The starting design is a nanobody (VHH) of 121 residues, modelled against a MoaB/Mog domain-containing protein from Pseudomonadota. All structures and outcomes here are predictions, with no binding measurements behind them.

Target sequence: MAVPKIGLIVVGDEILSGLRQDKHIPAVIERLTARGLHLSWVQMVGDDREFLTDTLRRSFASDHIVLSCGGIGGTPDDHTRQAAAQALGLPIVRHEGAVDLIRQRCEESGQPLDEFRLRMADFPAGASLIPNPYNRIAGFTVGQHHFVPGFPVMAWPMIEWVLDTLYPQFHHQELEYKKALLLFNTPEARITPVMEQLEAAYPDCRLYSLPSVGDNKMARHIELGVKARGGADKKEVVSQAFVELLKILETMQCKVELLV

Starting nanobody: QVQLVESGGGMVQPGGSLRLSCAASGFTFSSNFMHWVRRAPGKGPEWVSTINPNGRFTSYADSVEGRFTISRDNAKNTLYLQMNSLKPEDTALYYCAKNIYSDDDSTKSYWGQGTQVTVSS

Residues are numbered sequentially along each chain, not by an antibody scheme. The nanobody sits across a helix end and the loop after it, target A85 to P91. In its CDR3, I100 and Y101 form backbone hydrogen bonds with target G89. In CDR1, H35 hydrogen-bonds to the backbone of target L88 and G89, while F33 rests against target F60 and L88. Framework residue W47 covers target L90, A125 and G126.

CDR2 holds the adjoining surface. Its N52 and N54 hydrogen-bond to the backbone of target F60 and A61 respectively, R56 forms a salt bridge with target D63, and F57 lies against target L88, V142 and G143. Each mutant is compared with its parent, the best design up to that point.

The first mutant combines H35→I and D103→Q, and is predicted to bind more weakly. In the parent, H35 hydrogen-bonds to the target backbone and touches target G89 and L90, whereas D103 only grazes target Q86. The mutant cannot be placed reliably, so its contacts are unknown. Isoleucine has no side-chain group to take over those hydrogen bonds, which makes it the likelier cause, but the two replacements are not separated.

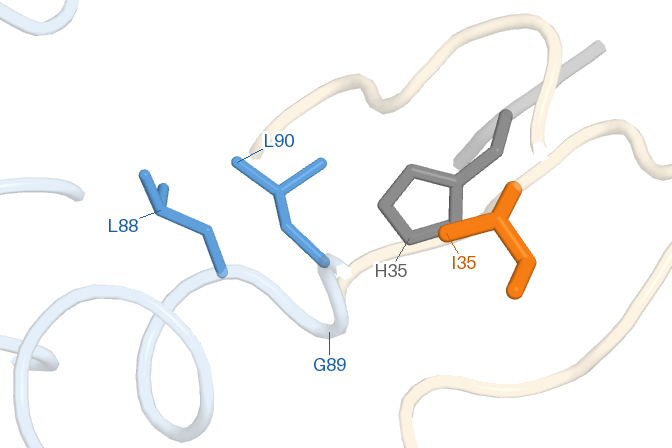
H35→I beside target L88, G89 and L90, with the old side chain gray, the new one orange and target residues blue. Dashes in these pictures mark polar contacts in a single prediction; the description keeps to bonds found in a majority of the models.

Making F33→Y together with Y101→W is expected to hurt. Binder F33 meets the nonpolar target residues F60 and L88, and binder Y101 lies along target A85, Q86, G89 and L90 while hydrogen-bonding to target R49. No dependable complex emerges for the mutant. An added hydroxyl might suit the first site poorly, or a larger ring might crowd the second.

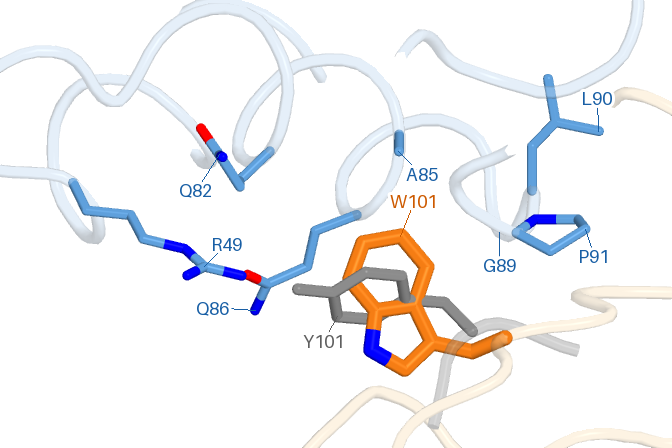
Y101→W among target R49, Q82, A85, Q86 and G89 to P91.

With I100→T alone, the nanobody is predicted to bind worse. The isoleucine rests on target L90 and P91, and without it the binding position becomes uncertain. Threonine could in principle keep the backbone hydrogen bond to target G89, but it is smaller and more polar, which suggests that this patch needs hydrophobic cover.

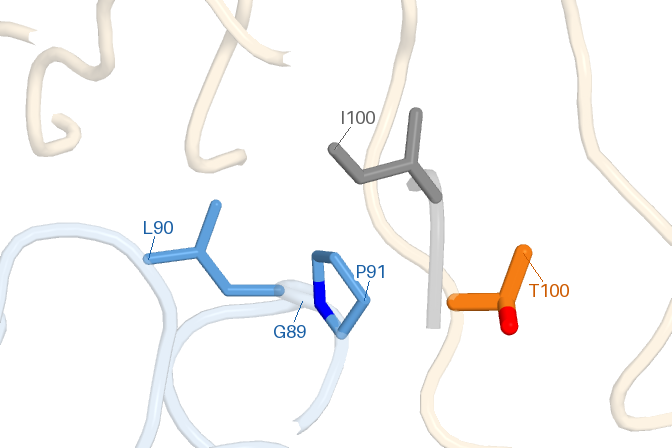
I100→T, laid onto the parent's pose, with target G89, L90 and P91.

The F57→W mutant is predicted to bind more tightly. Tryptophan touches the same target residues as phenylalanine: L88, V142 and G143. Its larger ring probably covers them more fully, and since glycine has no side chain, a flat ring can come close to the target backbone at G143. This mutant becomes the parent.

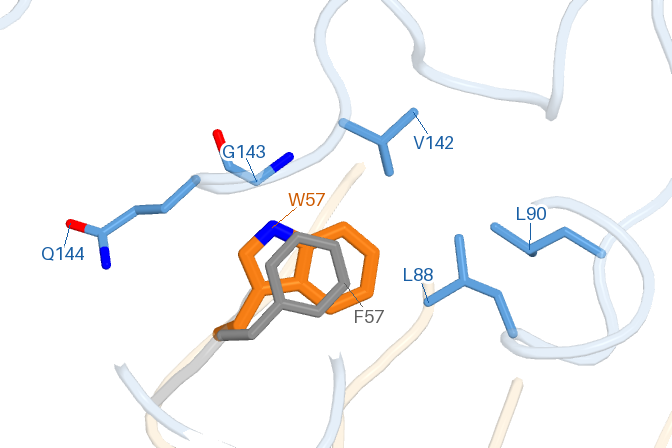
F57→W against target L88, L90, V142, G143 and Q144.

D103→P leaves predicted binding about the same. Neither the aspartate nor the proline keeps a steady hold on the target. Elsewhere, binder N52 gains a hydrogen bond to the backbone of target S62 and binder H35 loses its bond to target G89, changes that may roughly cancel. The parent keeps D103.

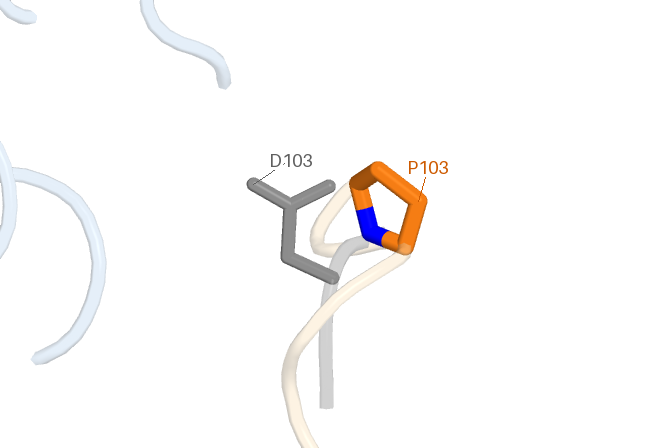
D103→P, with no target residue near enough to be drawn.

Next comes W57→L, which is expected to hurt. Where the tryptophan spans target L88, V142 and G143, leucine reaches only G143. With leucine and phenylalanine both falling short of tryptophan, the likely lesson is that this site rewards a broad side chain, beyond hydrophobicity alone. W57 stays.

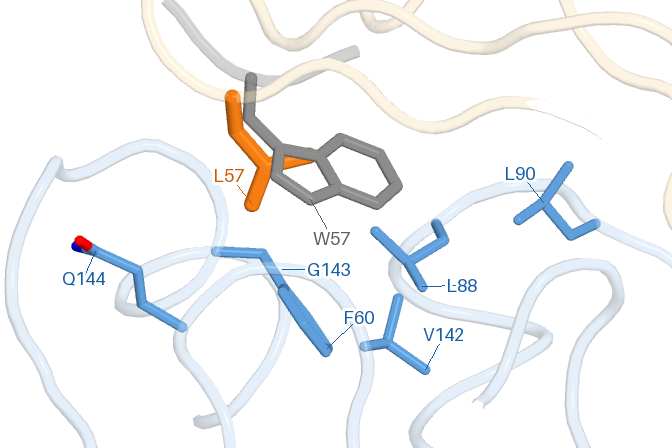
W57→L with target F60, L88, L90 and V142 to Q144.

The R56→N mutant is predicted to bind more weakly. The parent's arginine forms a salt bridge with target D63, and the mutant settles into no trustworthy arrangement. Asparagine is shorter and uncharged, so the missing charge pair is one possible cause. A single replacement, however, cannot distinguish the cost of removing arginine from the cost of introducing asparagine.

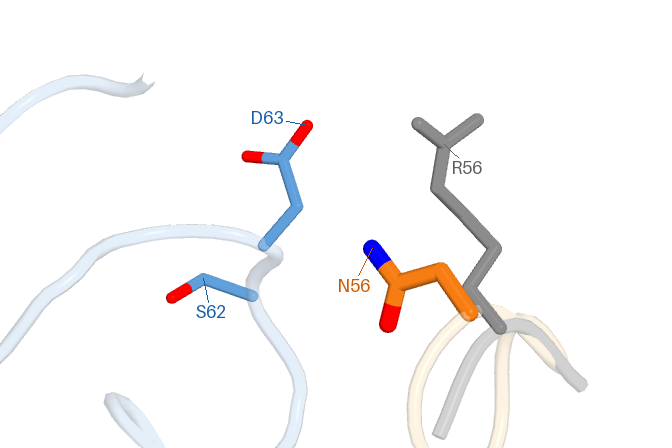
R56→N next to target S62 and D63.

When Y101→M is paired with T107→Y, the design is predicted to bind worse. Methionine still touches target Q86 and G89, but gives up the tyrosine's contacts with target A85 and L90 and its hydrogen bond to target R49. Binder T107 only brushes target R57, and tyrosine there finds no lasting partner. Binder H35 also loses its hydrogen bond to target G89. The thinner interface may explain the result, though neither replacement can be blamed alone.

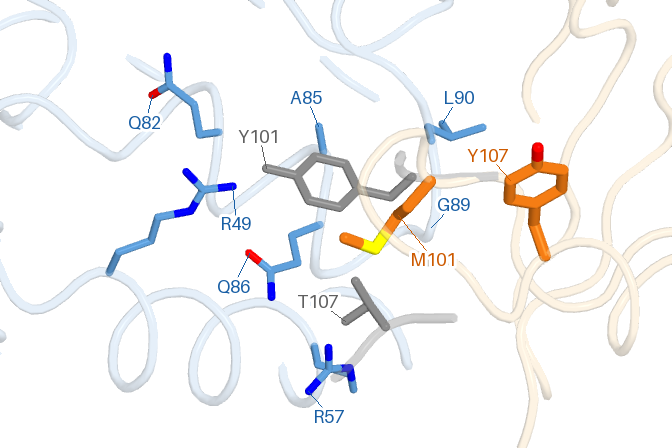
Y101→M and T107→Y with target residues including R49, R57, A85, Q86, G89 and L90.

Y101→N, by itself, is predicted to make binding far tighter. Asparagine also gives up the hydrogen bond to target R49, but it stays against target Q86 and G89, pairs backbone to backbone with G89, and hydrogen-bonds to the backbone of target L90. Binder D103 now forms a salt bridge with target R49, and binder N54 gains a hydrogen bond to target D63. A small polar residue plausibly suits this exposed backbone and lets CDR3 settle in a way the ring does not. The new parent carries W57 and N101.

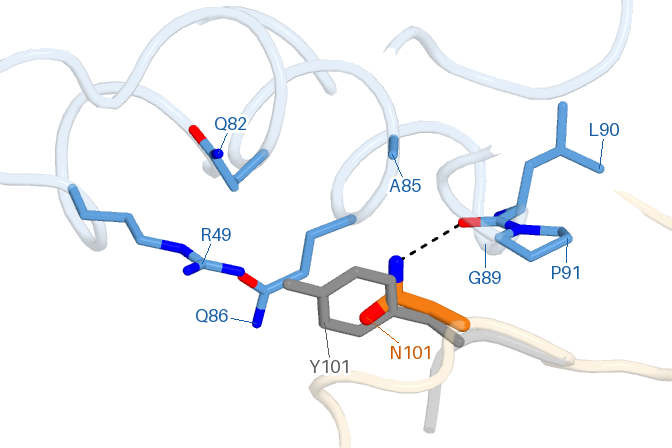
Y101→N among target R49, Q82, A85, Q86 and G89 to P91.

On this parent, D103→P is predicted to bind far more weakly. The aspartate now has a salt bridge with target R49 to lose, and proline makes no stable contact in its place. Binder H35 and N54 lose their hydrogen bonds to target G89 and D63, and binder N101 loses touch with target Q86. A new bond from binder N52 to the backbone of target S62 evidently does not compensate. The same replacement was neutral earlier, so its cost seems to depend on what the surrounding loop lets the residue do. D103 is kept.

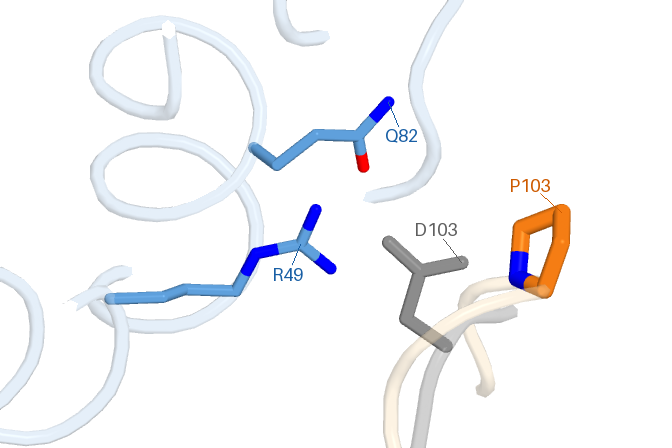
D103→P near target R49 and Q82.

The combination of F33→I and R56→G is expected to help. Isoleucine keeps the contact with target L88 but not F60, and glycine only skims target D63, with no salt bridge. Binder N54 loses its hydrogen bond to D63 as well, and binder H35 and W47 lose packing against target G89 and L90 respectively. In return, binder N52 adds hydrogen bonds to the backbone of target A61 and S62, and binder W57 reaches target F60.

Glycine's flexibility may let CDR2 fit closer to the target, something asparagine at position 56 would offer less readily. The salt bridge to D63 therefore looks dispensable, at least in this setting. Both replacements pass into the parent.

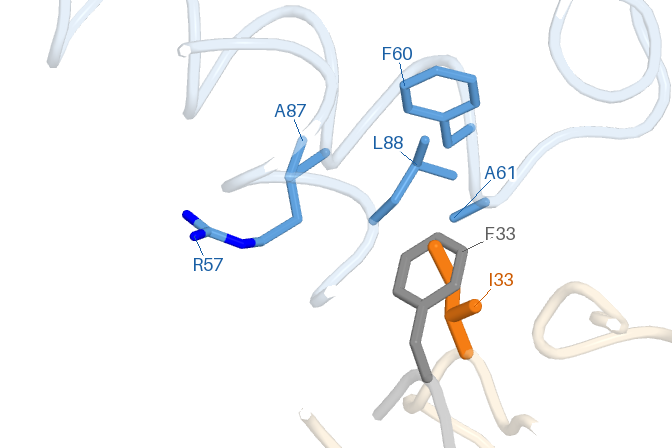
F33→I with target R57, F60, A61, A87 and L88.

The reversal I33→F makes little difference to predicted binding. Phenylalanine regains target F60 alongside L88. Binder W47 and N101 again touch target L90 and Q86, and the salt bridge from binder D103 to target R49, no longer steady in the parent, returns. Against that, binder N52 loses its bond to target S62 and binder N99 its contact with target G89. Since either residue serves at position 33, the previous gain most likely comes from R56→G. The parent retains I33.

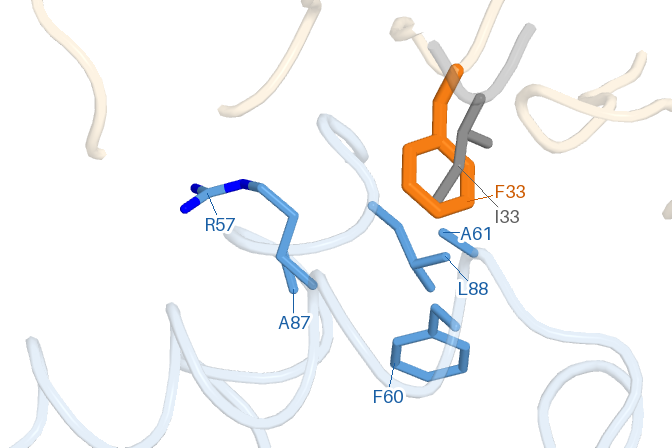
I33→F with target R57, F60, A61, A87 and L88.

A mutant carrying N52→D and I100→P is predicted to bind far worse. In the parent, N52 hydrogen-bonds to the backbone of target F60, A61 and S62, while I100 bonds to target G89 and covers L90 and P91. The mutant has no reliable placement. Aspartate lacks asparagine's side-chain hydrogen-bond donor, and proline lacks a backbone NH and constrains the loop. Either could undo an anchor, and their shares cannot be told apart.

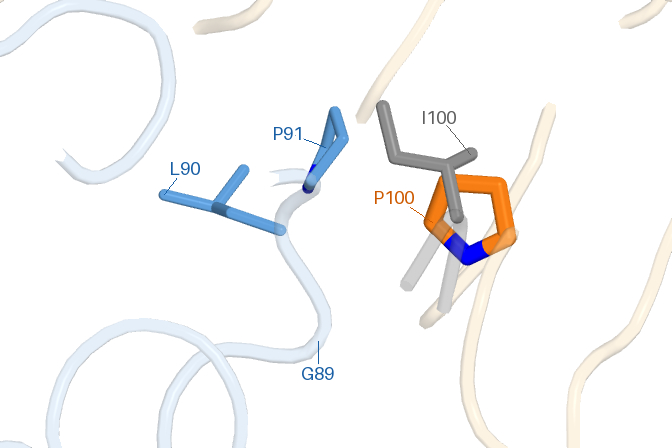
I100→P beside target G89, L90 and P91.

With N101→K, the nanobody is predicted to bind about as well as its parent. Asparagine touches target G89 and L90 and hydrogen-bonds to the L90 backbone, whereas lysine makes no consistent contact. Binder I100 loses target L90, but binder W47 picks it up and binder S102 meets target P91. The contacts do not fully explain this tolerance, which hints that the earlier gain at position 101 owes much to removing tyrosine. N101 stays.

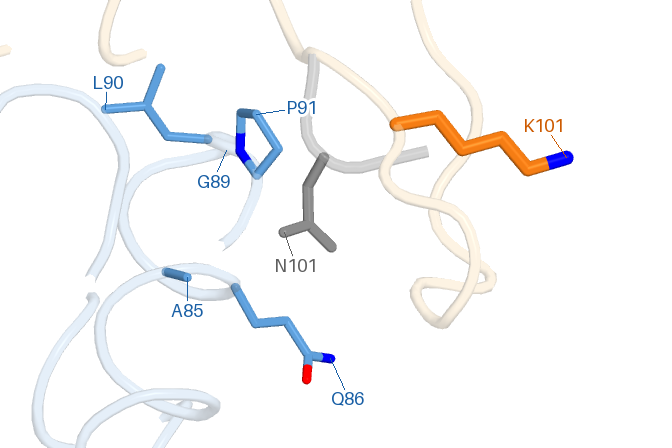
N101→K near target A85, Q86, G89, L90 and P91.

The best design overall carries F33→I, R56→G, F57→W and Y101→N. It is predicted to bind far more tightly than the starting nanobody, although confidence in its modelled interface is only moderate.

Final nanobody: QVQLVESGGGMVQPGGSLRLSCAASGFTFSSNIMHWVRRAPGKGPEWVSTINPNGGWTSYADSVEGRFTISRDNAKNTLYLQMNSLKPEDTALYYCAKNINSDDDSTKSYWGQGTQVTVSS

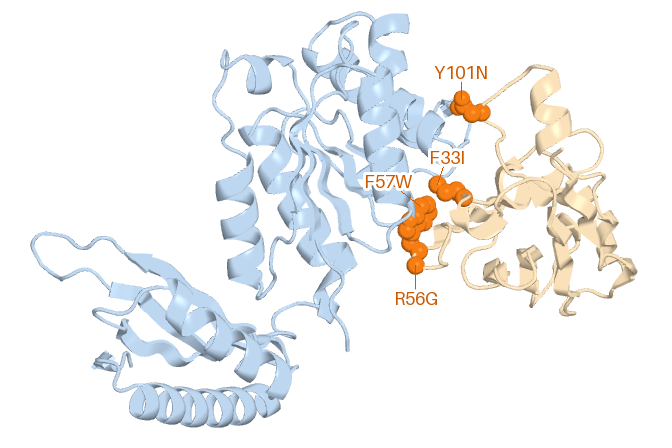
The whole final complex, with the target pale blue, the binder pale orange and the side chains that differ from the start as orange spheres.

Against this target, the predictions favor a binder that hydrogen-bonds to exposed backbone and covers the nonpolar surface beside it. In CDR2, that means asparagine at 52 facing the backbone of target F60 to S62, glycine at 56, and a broad tryptophan ring at 57 over target F60, L88, G143 and Q144. Along target L88 to P91, they favor keeping a hydrophobic isoleucine at binder position 100 and probably the hydrogen-bonding H35, with binder W47 lying nearby on target A125 and G126. Binder position 101 does better with asparagine than tyrosine and also accepts lysine, while position 33 takes isoleucine or phenylalanine about equally well.

The predictions argue against a smaller side chain at binder position 57, threonine at 100, asparagine at 56, and proline at 103 once the aspartate there can reach target R49. H35→I, N52→D, I100→P, F33→Y and tryptophan or methionine at 101 also warrant caution, although each appears only alongside another replacement.